Nanobody design against tubulin-specific chaperone A from Ustilaginaceae

The starting design was a nanobody modelled against a largely helical surface of tubulin-specific chaperone A from Ustilaginaceae. All structures and binding outcomes here are computational predictions, and none was measured. Residues are numbered sequentially along each chain, without an antibody numbering scheme.

Target sequence: MSAELASIKRQLTIKTGEESSYLVEAKQQETRIAQFIDAGRDEYDVKQQRSVLADTLKMIPDCRKRLQLATDELLNYVQGLQDSPQVNESSELVAAKQLLTETQAQLDSPLPVV

Starting nanobody: QVQLVESGGGLVQAGGSLRLSCAASGYTSSIYRMGWFRQAPGKEREGVAAMFLKYNLALYADSVKGRFTISRDKGKNTVYLQMDSLKPEDTATYYCAALTRVSSYDTKKHWGQGTQVTVSS

Predicted starting complex, target first:
């Protein structure tokens, strides 16, 4: 794996982790809201928790955008490899296509709506 | 709005072939990727093949590499999935999908209605 592909993979890993962290946090906040309601907490307390969840959910679209940008960098890299006349299933091209396949699985997941 | 129309599904014996087609209409100039997903009963929907139109780049799931080929009509937003050497485990509803760019950073996925592929032994 070249240094350039390794750098792209690092950025994709970071962006995937950032999106995943907000998704986990949002789910935890949904659970906390349900717990507040079940405990009969004051309407103001529940409203504050819903506001925290809304703020968390607002961050997720930006994380997805950054992940798409990093994926576009990988697409350009793969195209450059394919344009090389000596490339015929080189290990670099195979690794880059595999990374792209994995990243597309993440991007194909729907995002929660507010 | 993008509309996707699939065709070509059916019943086929193991070892046989089918060719699926998907035609996109509507606001097609922003289509970035077209491809195929499949879903068998009780299983999650999985990607099968994808075509990045700008890059003329095809990707395949490992389970179909060497057996399935995605292709497109030049100058049209129609993609095909040639499915050869079909196995009973390929039985599923196959969905065409298109990804459009809403902006430089935003994408939206559009789904077809699906077409049934059944492979008997």

The nanobody's CDR2 laid F52, Y55, L57 and L59 across a patch that included the target's L75, V78, K97 and L100. From CDR1, R33 reached the target's Q104 and D108. In CDR3, R101 paired with the target's D72, K109 also paired with D108, and Y105 rested against the target's K65.

Step 1. R33L replaced the CDR1 arginine that formed a hydrogen bond with the target's Q104 and a salt bridge with D108. The modelled interaction became much weaker, and the variant could not be placed reliably on the target. Leucine can make neither bond, so the loss probably reflected the removal of a polar anchor. The starting design was kept.

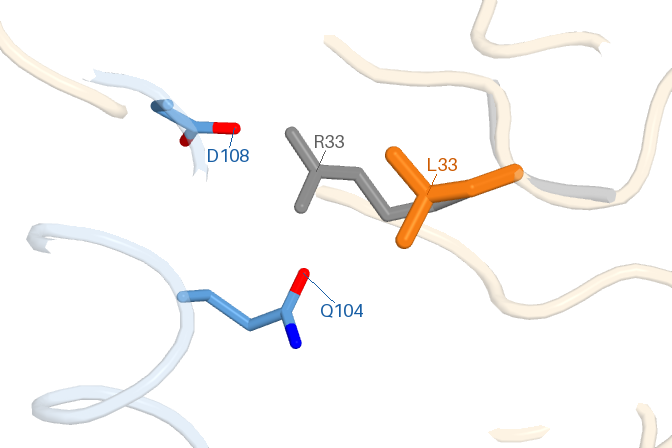
R33L overlaid on the earlier pose near target Q104 and D108, with the old side chain gray, the new one orange and target residues blue. Dashes in these pictures mark polar contacts in a single prediction; the text follows the consensus of the predictions, so the two can differ.

Step 2. F52N changed the CDR2 phenylalanine that lay against the target's L75, L100 and Q104. This was predicted to diminish binding sharply, and no dependable pose emerged. A small, polar asparagine probably could not cover the two leucines as the aromatic ring had. F52 stayed.

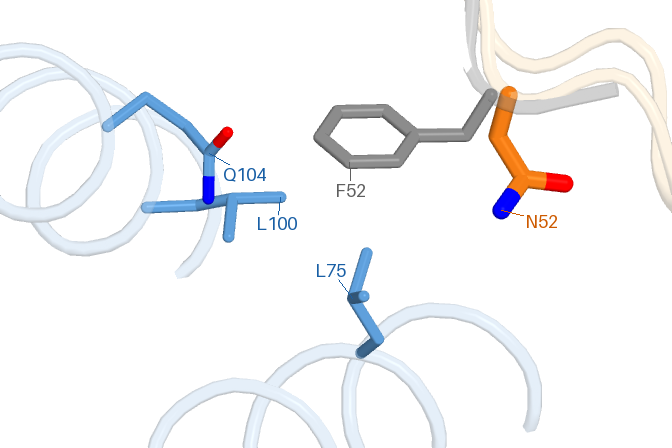
F52N overlaid on the earlier pose, with target L75, L100 and Q104.

Step 3. R101N altered the CDR3 arginine that contacted the target's Q68 and formed a salt bridge with D72. Predicted binding was essentially unchanged. The asparagine only grazed Q68, while the binder's Y55 lost its hydrogen bond to N76 and its Y105 left the target's K65. These contacts, including the salt bridge, therefore seemed dispensable, but the mutation offered no gain and was not adopted.

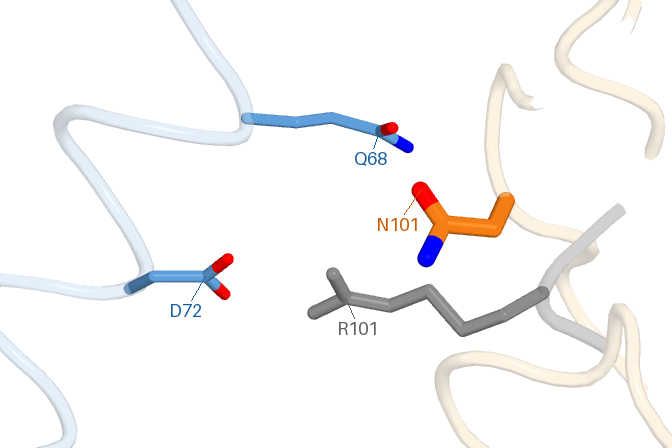
R101N beside target Q68 and D72.

Step 4. L57W put a tryptophan in CDR2 where leucine had touched the target's V78 and K97. The modelled interaction weakened greatly, leaving the binder without a credible placement. Both residues are hydrophobic, so the likely difficulty was fitting a broad, rigid indole into the space a leucine had occupied. The starting design remained the best design so far.

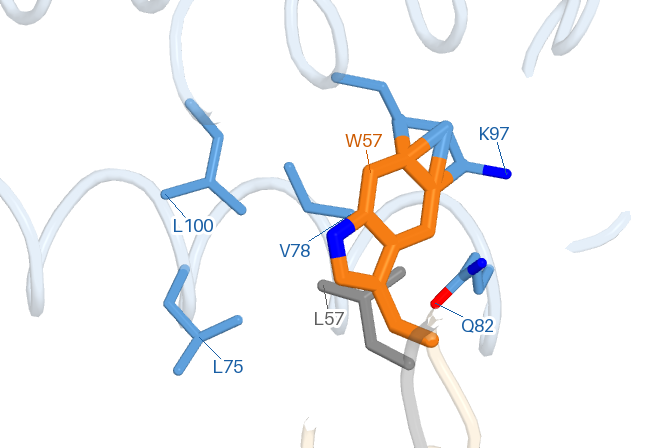
L57W overlaid near target L75, V78, Q82, K97 and L100.

Step 5. S104R lengthened a CDR3 serine that had no consistent contact with the target. The mutation was predicted to boost binding. The arginine reached the target's L69, and a hydrogen bond appeared between the binder's framework K65 and the target's Q98. The longer side chain may have added contact area, and its positive charge may have suited a helix carrying D72 and E73. This variant became the best design so far.

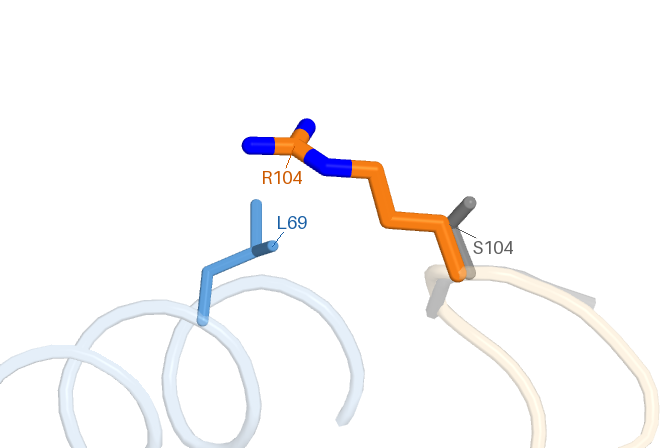
S104R with target L69.

Step 6. Y55L, made with S104R in place, changed a CDR2 tyrosine that lay against the target's L75 and Q79, hydrogen-bonded to N76 and reached Q82 through a backbone hydrogen bond. The modelled interaction got stronger. Leucine settled against V78, Q79 and Q82, and the whole pose shifted. The binder's Y32 now met L75 and its framework E44 met P110, while R33 traded its hydrogen bond with Q104 for a packing contact. The binder's L57 left V78, and its L59 left K97. The smaller nonpolar side chain may have allowed a better overall seating, so the gain need not have been local. The double mutant became the best design so far.

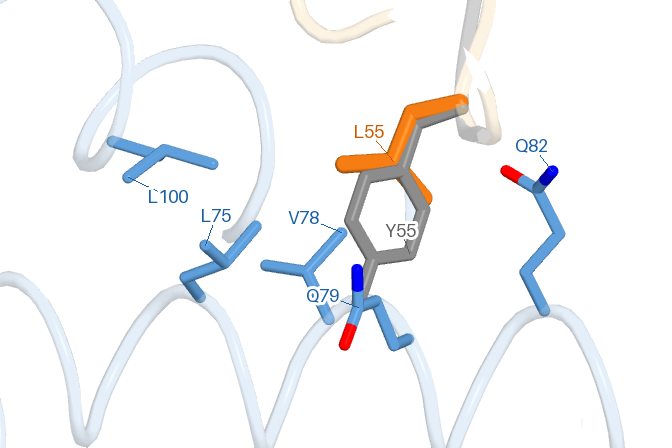
Y55L, with the old binder overlaid on the new pose, among target L75, V78, Q79, Q82 and L100.

Step 7. Y32L exchanged the CDR1 tyrosine that had just come into contact with the target's L75. Predicted binding fell steeply, and the pose became uncertain. Although leucine is a reasonable partner for another leucine, it may have lacked the reach or flat surface needed here. The ring might also have supported the binder's own loops. Y32 was retained.

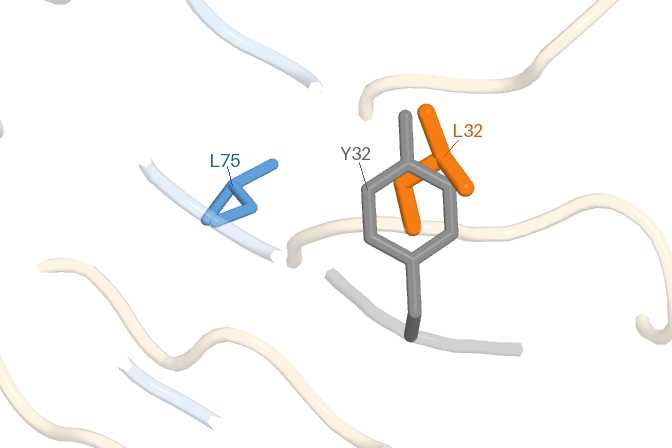
Y32L next to target L75.

Step 8. L59F enlarged a CDR2 leucine that now sat against the target's T101, Q104 and A105. The modelled interaction held about level. Phenylalanine touched the same residues, the binder's Y105 gained contacts with D72 and E73, and its R33 lost the contact with Q104. The site apparently had room for a ring without rewarding it, and leucine was kept.

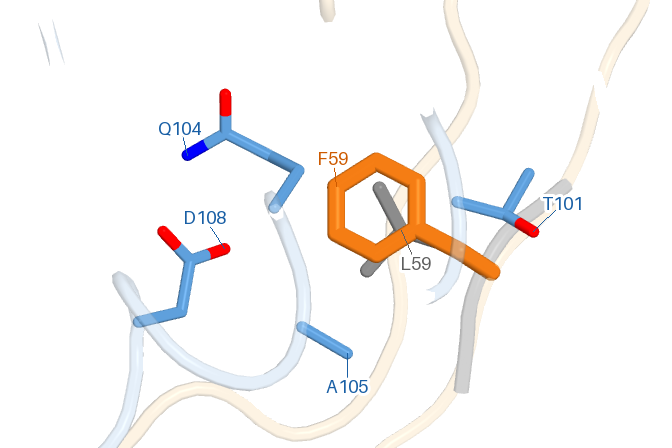
L59F alongside target T101, Q104, A105 and D108.

Step 9. L57K introduced a charge at the CDR2 leucine that, in the shifted pose, contacted the target's K97 and T101. It was predicted to diminish binding severely, with no reliable complex to inspect. A lysine beside K97 would bring like charges together and give up leucine's compact nonpolar surface. Taken with the earlier tryptophan, this suggested that both size and chemistry mattered at this position. L57 stayed.

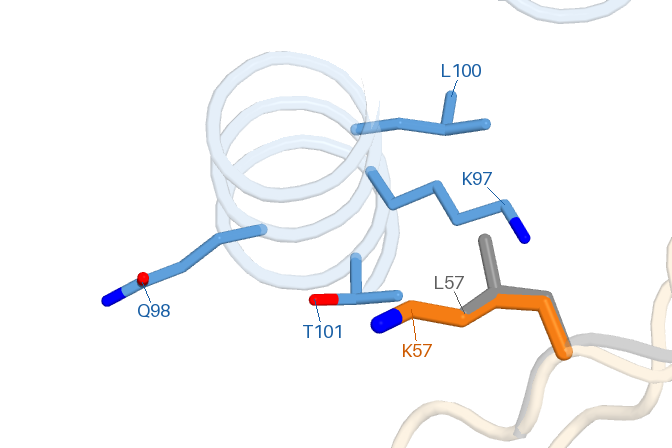
L57K overlaid on the earlier pose, with target K97, Q98, L100 and T101.

Step 10. L53I swapped a CDR2 leucine that made no lasting target contact for its isomer. Predicted binding hardly moved. Isoleucine also stayed clear of the target, so moving the side chain's branch point probably had little bearing on the interface. The mutation was not carried forward.

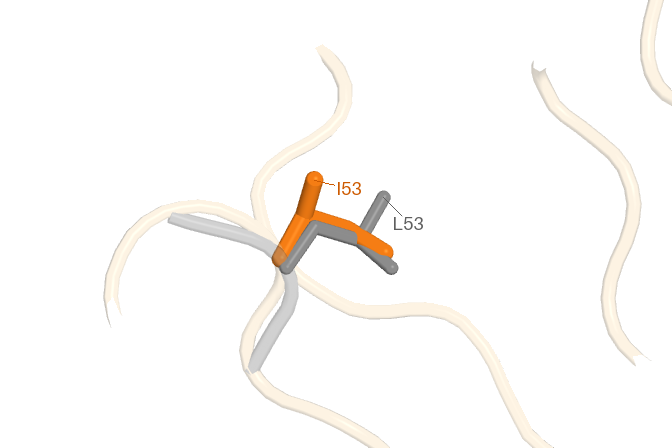
L53I, with no target residue close enough to be drawn.

Step 11. V102P placed a proline in CDR3, at a valine with no regular partner on the target. The modelled interaction was about as strong as before. Proline made no regular contact either, and the loop seemed to tolerate its backbone constraint without benefiting from it. Valine was retained.

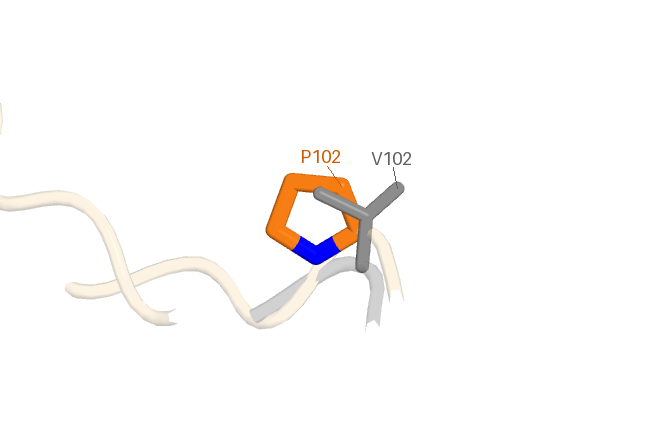
V102P, with no target residue near enough to show.

Step 12. L55K changed the recently introduced CDR2 leucine, which lay against the target's V78, Q79 and Q82. The modelled interaction got far weaker, and the variant found no convincing pose. Lysine would probably have put a charged group near V78 with no acidic partner among those neighbours. Tyrosine and leucine had both been accommodated here, which pointed to a preference for an uncharged side chain with a substantial nonpolar surface. L55 was kept.

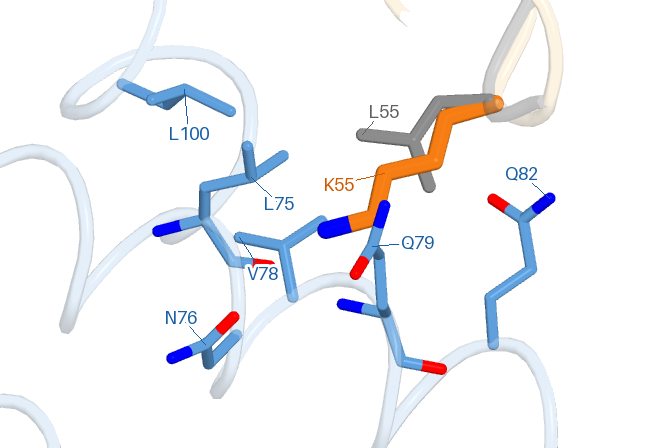
L55K overlaid on the earlier pose near target L75, N76, V78, Q79, Q82 and L100.

Step 13. R104K replaced the CDR3 arginine, which in the best design so far formed a salt bridge with the target's E73. The prediction showed no appreciable change in binding. Lysine held no consistent target contact, so that particular bridge did not appear essential. A long, positive side chain near the acidic helix may have been enough, though the contacts did not establish this. Arginine stayed.

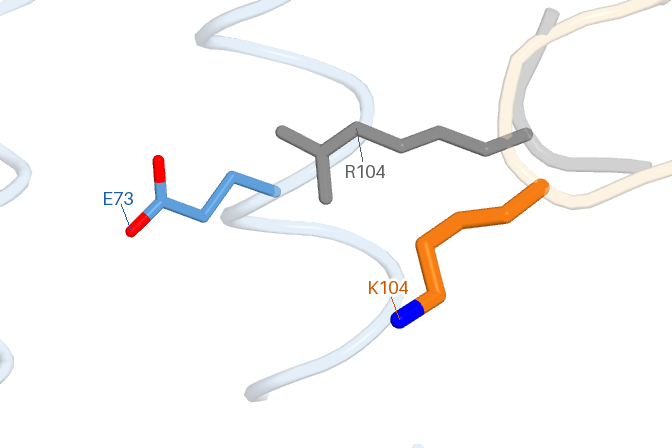
R104K with target E73.

Step 14. R33L was tried again, this time on the double mutant, where the CDR1 arginine rested against the target's Q104 and formed a salt bridge with D108. A large drop in predicted binding followed, and again no trustworthy pose was obtained. Since the hydrogen bond to Q104 was already absent, the charge pair with D108 was the likeliest reason arginine mattered in both poses. The mutation was discarded.

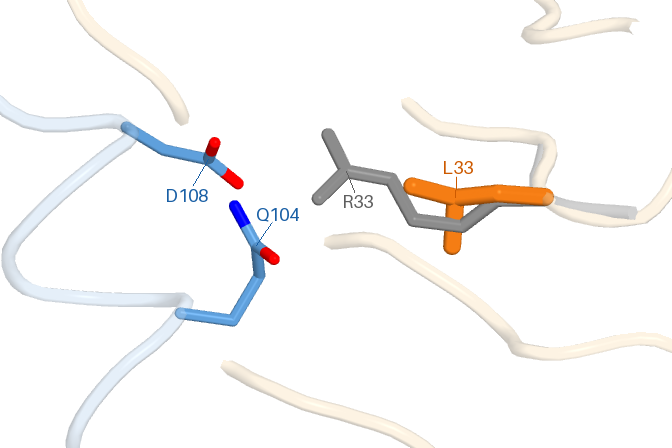
R33L overlaid on the preceding pose, with target Q104 and D108.

Step 15. Y105H altered a CDR3 tyrosine that no longer had a stable target contact. Modelled binding stayed much the same. Histidine merely brushed the target's L69, consistent with a peripheral position where either ring would serve. The best design so far was unchanged.

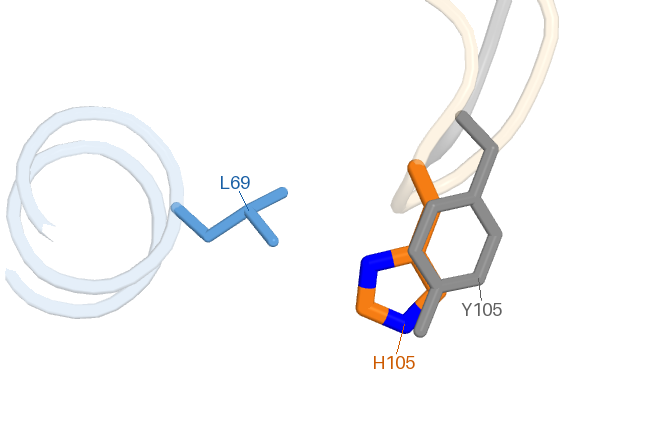
Y105H near target L69.

Step 16. Y32I put an isoleucine in place of the CDR1 tyrosine touching the target's L75. This was predicted to diminish binding greatly, and the binder's position could not be assigned with confidence. Two branched aliphatic residues had now given the same result, suggesting that hydrophobicity alone was insufficient. The ring, its hydroxyl or both may have mattered, since no variant separated them. Y32 stayed.

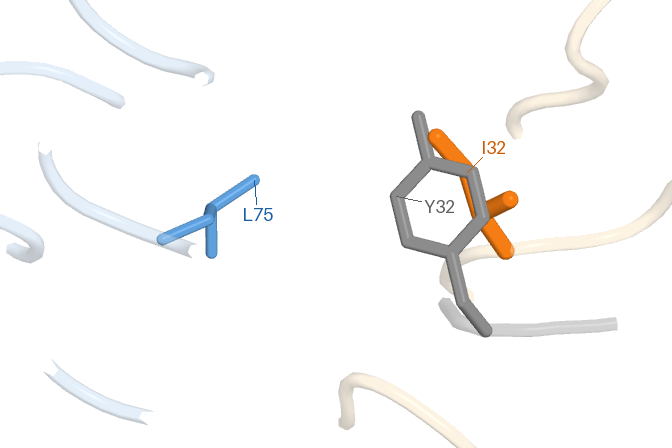
Y32I beside target L75.

The best design overall was Y55L/S104R. Its modelled interaction was far stronger than that of the starting design, although the predicted interface was only moderately confident. The framework also contributed: the binder's E44 and E46 lay against the target's P110, its F37 touched D108, and its G47 formed a backbone-to-backbone hydrogen bond with D108.

Final nanobody: QVQLVESGGGLVQAGGSLRLSCAASGYTSSIYRMGWFRQAPGKEREGVAAMFLKLNLALYADSVKGRFTISRDKGKNTVYLQMDSLKPEDTATYYCAALTRVSRYDTKKHWGQGTQVTVSS

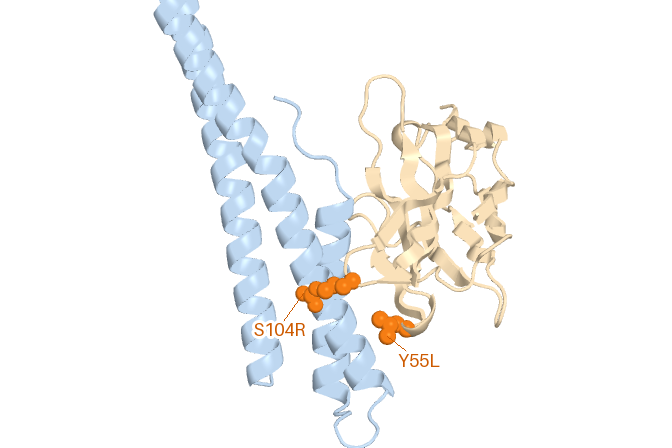
The whole final complex, with the target pale blue, the binder pale orange and the side chains changed by Y55L/S104R as orange spheres.

For this target, the predictions favored a nonpolar core flanked by a positive anchor. The binder's Y32 and F52 supplied aromatic rings against the target's L75, with F52 also covering L100, while R33 paired with D108. Leucine was the favored residue among those tried at binder position 55, against V78, Q79 and Q82, and at position 57, against K97 and T101. Position 59 accepted leucine or phenylalanine. At position 104, near the target's E73, arginine was preferred to serine, and lysine did about as well as arginine.

The predictions argued against aliphatic replacements for Y32, a small polar residue at 52, leucine in place of R33, lysine at 55 or 57, and tryptophan at 57. The substitutions tried at binder positions 53, 101, 102 and 105 made little predicted difference, so these appeared to be the more forgiving places to vary.